Fitting a nanobody to a bacterial translation initiation factor

This site on a Bacteroidota translation initiation factor poses a mixed chemical problem. Greasy helix side chains and a proline-rich stretch lie among charged groups and an arginine-rich tail, so a binder must cover nonpolar surface without stranding polar atoms. All structures and outcomes here come from prediction, and none has been measured.

The target sequence is: MKKRPPSGMGGLVYSTNRATTTASNPATLPPQQQDLRIHLDRLKGNKEVTRIVGFVGKEADLEDLGRTLKSKCGVGGNTKDGVILLQGDHRDKVLAFIEKAKRRRQTRAPTA

The starting nanobody is: EVQLVESGGGLVQAGGSLRLSCVASGITLGEVMQAWYRQPPGNERDWVATIFFGSTFYADSVKGRFTVSRDNAKNTLYLQMNSLEPEDTATYYCWDLFRGIWGQGTLVTVSS

Predicted complex (target, then binder):
Amino acid sequence: MKKRPPSGMGGLVYSTNRATTTASNPATLPPQQQDLRIHLDRLKGNKEVTRIVGFVGKEADLEDLGRTLKSKCGVGGNTKDGVILLQGDHRDKVLAFIEKAKRRRQTRAPTA
Amino acid sequence: EVQLVESGGGLVQAGGSLRLSCVASGITLGEVMQAWYRQPPGNERDWVATIFFGSTFYADSVKGRFTVSRDNAKNTLYLQMNSLEPEDTATYYCWDLFRGIWGQGTLVTVSS
């Protein structure tokens, strides 16, 4: 179900002066301010899905992130409603990718 | 095969401007994220600016003076540096998140 809120209809009074589009395209937060959370969901038939939630930003950026993670992990997946799903268990790869995006400092001398 | 090459560094007096370029080969810029870092003499590489999808972010010390941009037709990342200060003296590196690669760096020296 993609478009019907469950309830709350009827003759709701208008907030007259506030044309509120609360579902605007929020500005994408910098990577260091994203609080992405990575979950593993286990489905029937021993199938697993990695689920990434918590992205704050434009829908196009979320779709690009989903596409990037699918490419990085070499798997299929889906992106919608603030959630990225990847086939299989890729929590470690996703975590490593996210941690690289948040890095602020790089020591040159000690090892790579 | 995949390579980032910075250019445009040099000696400039305080208050001056420089534009750095980072040309990519073997990879198409415009994926999730690229950034500029700098390494002052004797110090760690510090973050300078990020282009993250269609959004840009800057370290406090350069905000308002530096601008990061990307030209997809030329596969090039730019850093425009205005109102340069001696504290901006460093080797500047570009970085690409998807491949995890750095350029070789270009030296910027700001004299007082």
């Amino acid at each position: 179900m993609k478009k019907r809120p469950p309830s709350g209809m009827g003759g709701l009074v208008y907030s007259t002066n506030r044309a509120t589009t609360t579902a605007s395209n929020p500005a994408t937060l910098p990577p260091q301010q994203q609080d992405l959370r990575i979950h593993l969901d286990r489905l029937k038939g021993n199938k697993e899905v990695t689920r990434i939630v918590g992205f704050v930003g434009k829908e196009a950026d979320l779709e690009d992130l989903g596409r990037t993670l699918k490419s990085k992990c070499g798997v299929g997946g889906n992106t919608k409603d603030g959630v990225i799903l990847l086939q299989g268990d890729h929590r470690d790869k996703v975590l490593a990718f996210i941690e690289k995006a948040k890095r602020r400092r790089q020591t040159r001398a000690p090892t790579a | 095969e995949v390579q980032l090459v910075e250019s445009g560094g040099g000696l400039v007096q305080a208050g001056g401007s420089l534009r750095l370029s980072c040309v990519a080969s073997g990879i198409t810029l415009g994926e999730v994220m690229q950034a500029w870092y700098r390494q002052p003499p004797g110090n760690e590489r510090d973050w300078v600016a990020t282009i993250f999808f269609g959004s840009t972010f800057y370290a406090d010390s350069v905000k308002g003076r530096f601008t990061v941009s990307r030209d997809n037709a030329k596969n090039t990342l730019y850093l425009q540096m205005n109102s340069l200060e001696p504290e901006d003296t460093a080797t500047y590196y570009c970085w690409d998140l998807f491949r995890g690669i750095w350029g070789q760096g270009t030296l910027v020296t700001v004299s007082s």

Numbering is sequential along each chain, not by an antibody scheme. The binder's CDR loops meet the target's helices and prolines, while its framework runs along the tail from target Arg103 to Arg108. Each variant is built on the current lead, initially the starting design.

We begin with V32Q and M33I in CDR1. Binder Val32 rests on target Thr68, and binder Met33 on target Pro31 and Ala101. This variant is predicted to bind far more weakly than the current lead. No reliable pose emerges; either the polar glutamine or the branched isoleucine could be responsible.

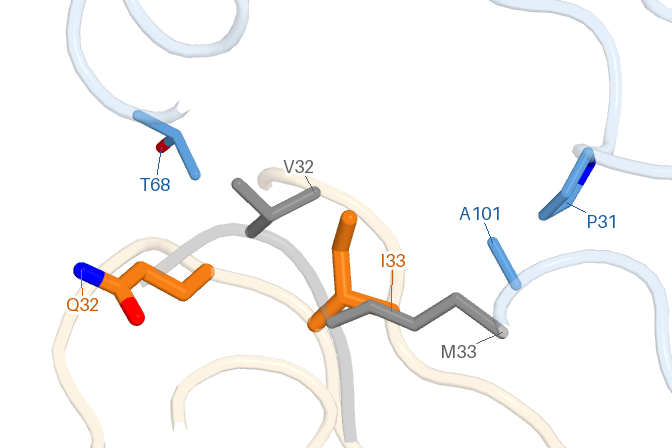
V32Q and M33I laid onto the earlier pose near target Pro31, Thr68 and Ala101, with old side chains gray, new ones orange and target residues blue. Dashes in these pictures mark polar contacts in a single prediction; the discussion ignores those that don't recur across predictions.

F98H replaces a CDR3 ring that lies against target Thr68, Ser71 and Lys72, with a backbone hydrogen bond to Lys72. Should it be adopted, the target is expected to be held far more weakly. The complex has no dependable arrangement, so perhaps the starting interface cannot spare any nonpolar packing.

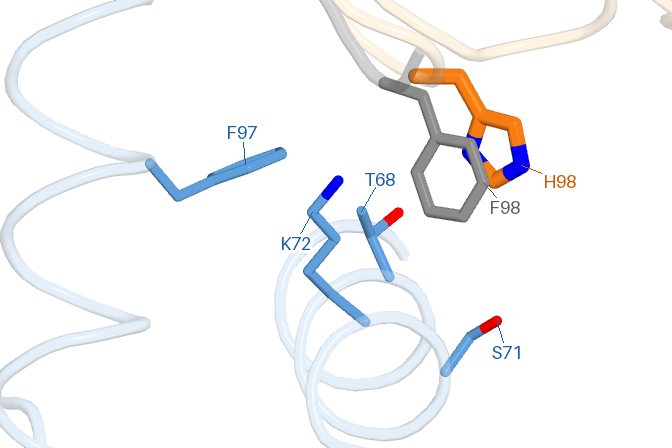
F98H overlaid on the earlier pose beside target Thr68, Ser71, Lys72 and Phe97.

F57Y adds a hydroxyl to the CDR2 ring covering target Leu29, Pro30 and Pro31. Relative to the current lead, it greatly weakens the predicted association. With no trustworthy pose, the cause stays open.

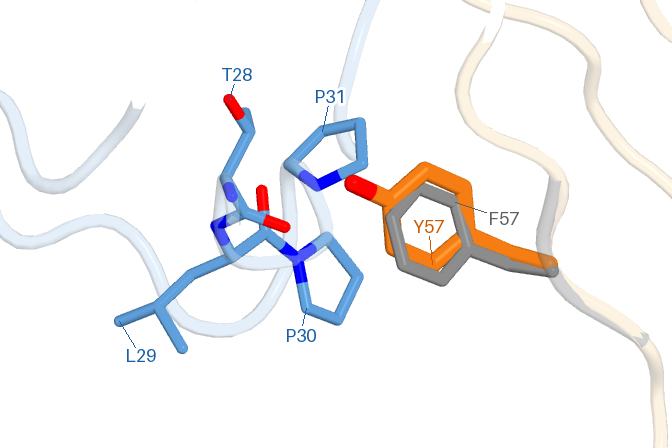
F57Y overlaid on the earlier pose beside target Thr28 through Pro31.

E31P changes binder Glu31, which has no steady target contact. In the model, it appears to enhance binding. The proline settles against target Asp64, and binder Val32 reaches target Phe97, although binder Phe57 leaves target Leu29. Proline probably stiffens CDR1, and it removes a negative charge near Asp64. This variant becomes the current lead.

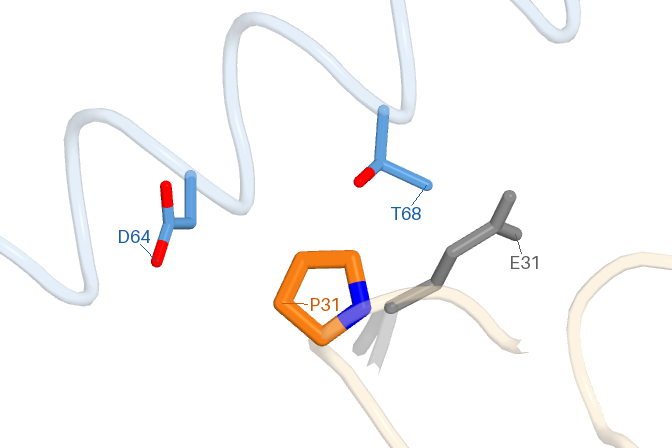
E31P with target Asp64 and Thr68.

F53Y alters the ring lodged among target Phe55, Asp61, Asp64 and Leu65. Under this replacement, predicted binding is far worse. No convincing pose remains, suggesting that the niche has little room for a hydroxyl.

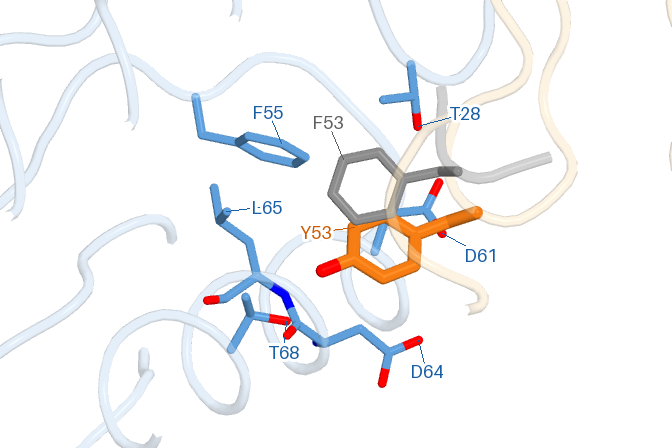
F53Y with target Phe55, Asp61, Asp64 and Leu65.

G100D gives a side chain to binder Gly100, which makes no lasting contact. It makes the computed interaction stronger than the current lead's. The aspartate forms salt bridges with target Lys100 and Arg103, so complementary charge is the likely reason. Binder Val32 also gains target Leu65, while binder Arg45 loses target Ala109. Asp100 is carried forward.

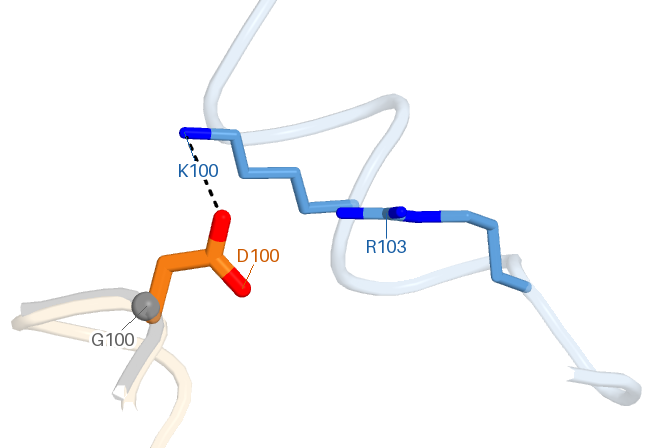
G100D with target Lys100 and Arg103.

Next come F57Y and L97V together. Binder Phe57 touches target Pro30, and binder Leu97 spans target Phe97, Lys100 and Ala101. The variant is predicted to bind far more weakly. Tyr57 covers target Pro30 and Pro31, but Val97 reaches only target Ala101, and binder Asp100 loses its bridge to target Arg103. The shorter valine plausibly leaves a gap, though its effect is not isolated.

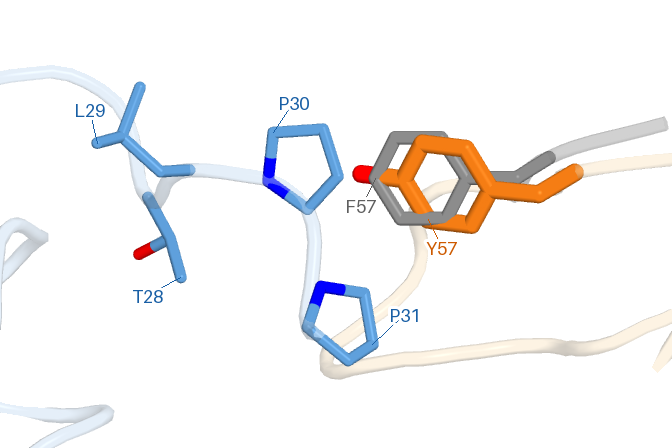
F57Y with target Thr28 through Pro31.

G30S and Q34N change binder residues that have no steady hold on the target. With both adopted, the expected grip is much weaker. Neither new residue makes steady contact, yet binder Pro31 leaves target Asp64 and binder Val32 leaves target Leu65. One or both replacements may reshape CDR1.

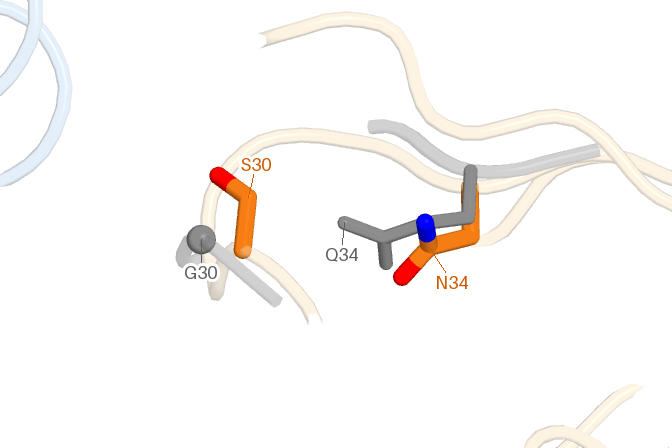
G30S and Q34N, with no target residue close enough to draw.

F98H returns, now alongside binder Pro31 and Asp100, with Phe98 still against target Thr68, Ser71 and Lys72. The predicted association is essentially unaltered. Histidine keeps Thr68, Lys72 and the backbone hydrogen bond, but not Ser71. The improved interface may now tolerate a smaller ring, though the current lead stands.

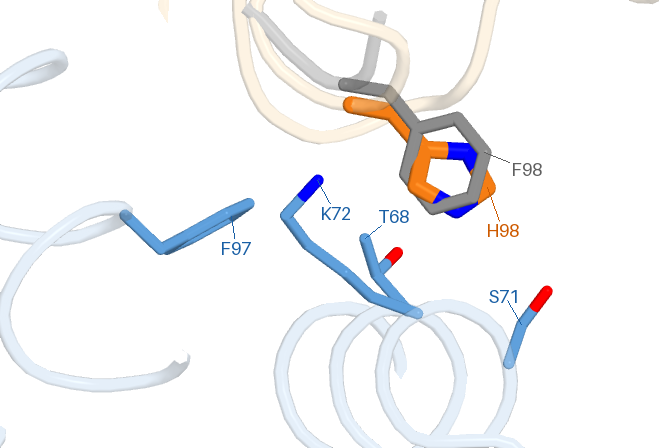
F98H with target Thr68, Ser71, Lys72 and Phe97.

P31E restores glutamate where binder Pro31 meets target Asp64. As modeled, it severely impairs binding. The glutamate only grazes target Thr68, and binder Phe53 loses target Phe55. This supports the idea that proline organizes the loop and that an acid is unwelcome here.

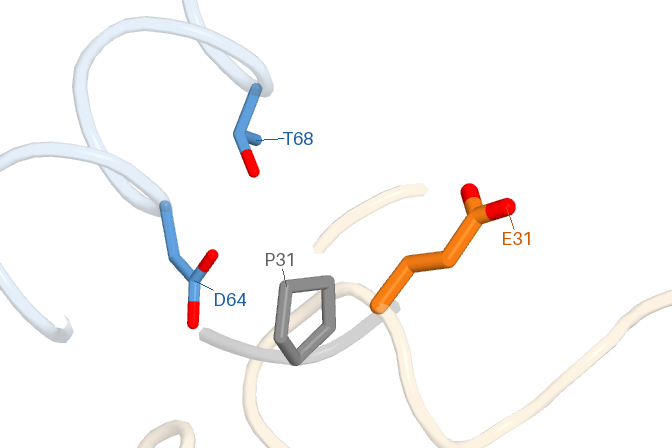
P31E with target Asp64 and Thr68.

F57Y and F98H are now combined, replacing the rings on target Pro30 and on target Thr68, Ser71 and Lys72. Under this pair, predicted binding is better. Tyr57 covers target Pro30 and Pro31, and His98 hydrogen bonds to target Ser71, although binder Asp100 gives up target Arg103. Neither replacement helped alone where tried, so the benefit seems to depend on context. Both enter the current lead.

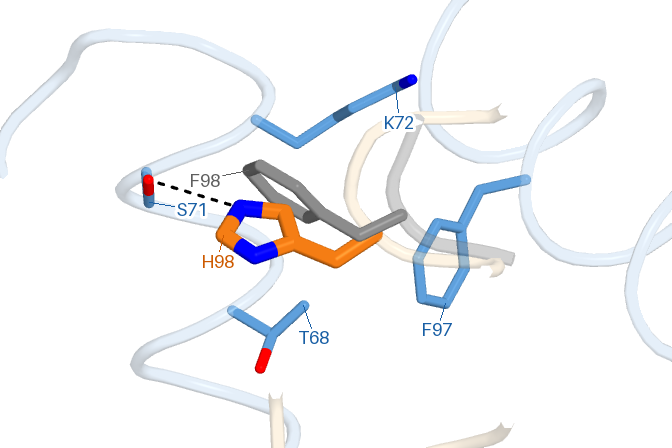
F98H with target Thr68, Ser71, Lys72 and Phe97.

F52Y modifies the ring lying on target Pro30 and Pro31. It makes the computed interaction weaker. The tyrosine adds target Thr28 and a hydrogen bond to the backbone of target Leu29, but binder Tyr37 loses its bond to the backbone of target Arg103. A local gain may be paid for by a shift elsewhere.

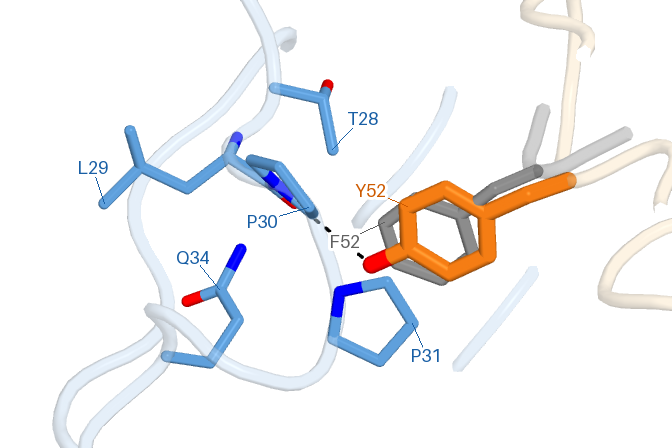
F52Y with target Thr28 through Pro31 and Gln34.

F53N puts a small amide in place of the ring touching target Phe55 and Asp61. This variant is expected to bind far more weakly and has no credible pose. Like the tyrosine result, this suggests that the niche prefers a wholly nonpolar ring.

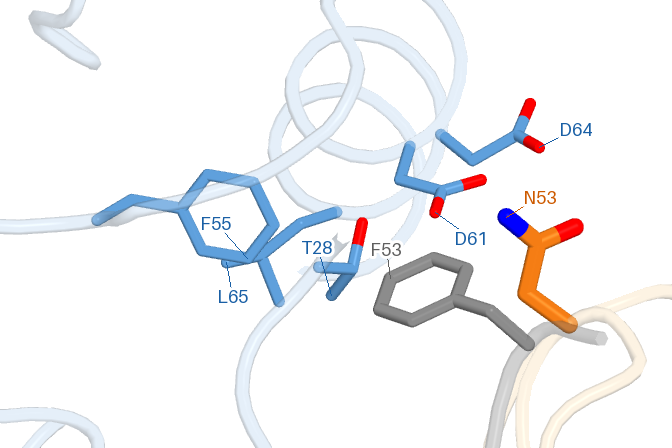
F53N overlaid on the earlier pose near target Phe55, Asp61, Asp64 and Leu65.

T50V swaps a hydroxyl for a methyl at binder Thr50, which lacks a steady target contact. Should it be adopted, the predicted hold is far weaker. No pose is well defined, and the contacts offer no explanation; the hydroxyl may support the binder's own structure.

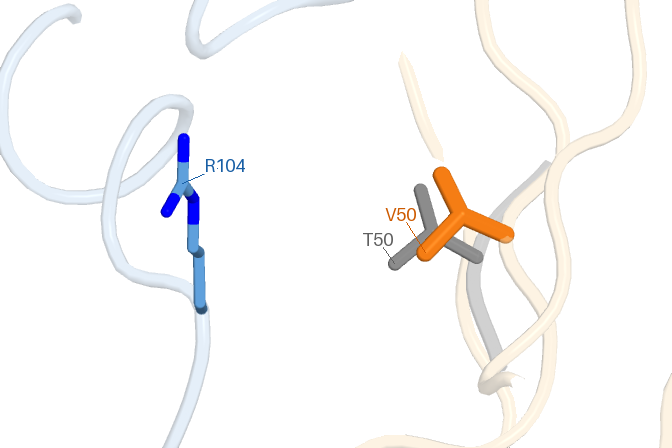
T50V with target Arg104.

V32M lengthens the side chain resting on target Leu65 and Thr68. It greatly weakens the modeled association. Methionine keeps both and reaches target Phe97, but binder Phe53 loses target Phe55. The extra bulk may push neighboring residues out of place.

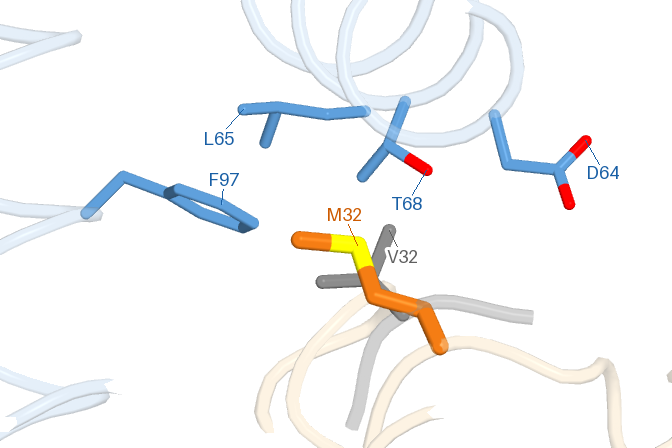
V32M with target Asp64, Leu65, Thr68 and Phe97.

T56P and R99S change binder Thr56, which has no steady contact, and binder Arg99, which brushes target Lys72. In the model, the pair appears to enhance binding. Neither new residue gains a contact, but binder Phe53 recovers target Leu65. A stiffer CDR2 or less repulsion from Lys72 could explain this. Both replacements are carried forward.

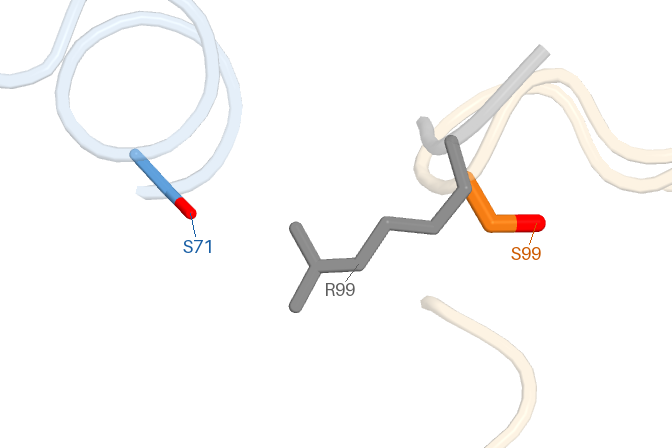
R99S with target Ser71.

P31K and H98F replace the proline on target Asp64 and the histidine bonded to target Ser71. Under these replacements, predicted binding is worse. Lysine scarcely reaches Asp64 despite its opposite charge, and phenylalanine touches Ser71 without the hydrogen bond. Either loss could matter.

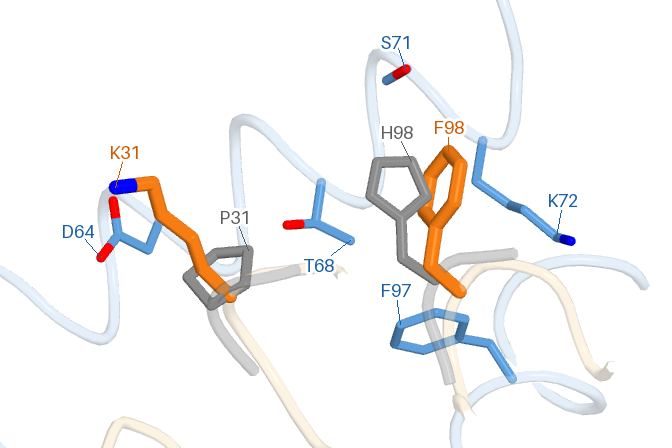
P31K and H98F with target Asp64, Thr68, Ser71 and Lys72.

P31A and S99D alter that same proline on target Asp64 and the serine grazing target Lys72. Together they make the computed interaction weaker. Alanine still touches Asp64, while the aspartate finds no steady partner. Lost rigidity is a plausible cause, but the replacements cannot be separated.

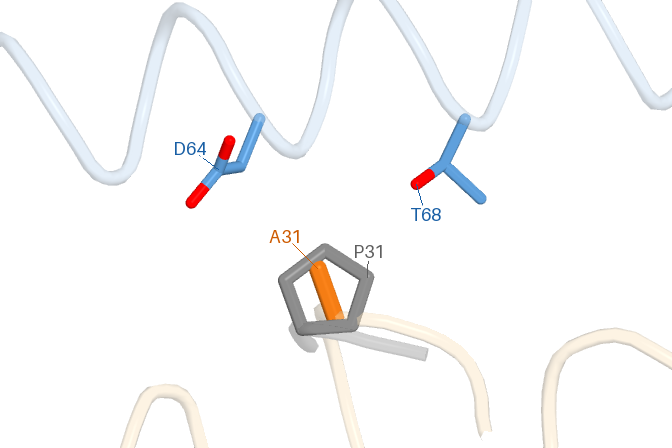
P31A with target Asp64 and Thr68.

The best design overall carries E31P, T56P, F57Y, F98H, R99S and G100D. It is predicted to bind far better than the start, with a confidently modeled interface.

Its sequence is: EVQLVESGGGLVQAGGSLRLSCVASGITLGPVMQAWYRQPPGNERDWVATIFFGSPYYADSVKGRFTVSRDNAKNTLYLQMNSLEPEDTATYYCWDLHSDIWGQGTLVTVSS

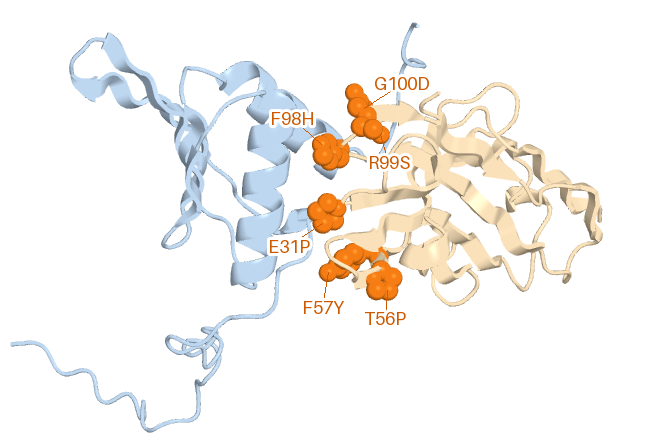
The final complex, with the target pale blue, the binder pale orange and side chains that differ from the start as orange spheres.

Against the target's helices, the predictions favor closely fitted nonpolar side chains: binder Pro31 on target Asp64, compact Val32 on target Leu65 and Thr68, Phe53 by target Phe55 and Leu65, and probably full-length Leu97 on target Phe97 and Ala101. Binder Met33, Phe52 and Tyr57 cover the target's prolines, with Tyr57 favored only in company with His98.

Polar groups are favored where they find partners, as binder His98 does with target Ser71 and binder Asp100 with target Lys100. The framework, never varied here, holds the tail through backbone hydrogen bonds from Arg45 and Trp47, hydrogen bonding from Tyr37, and a salt bridge between binder Asp46 and target Arg105.

The predictions disfavor an acid at binder position 31, extra bulk at 32, polar replacements at 53 and a hydroxyl at 52. They also warn against treating residues without target contacts, such as binder Thr50, as free to change.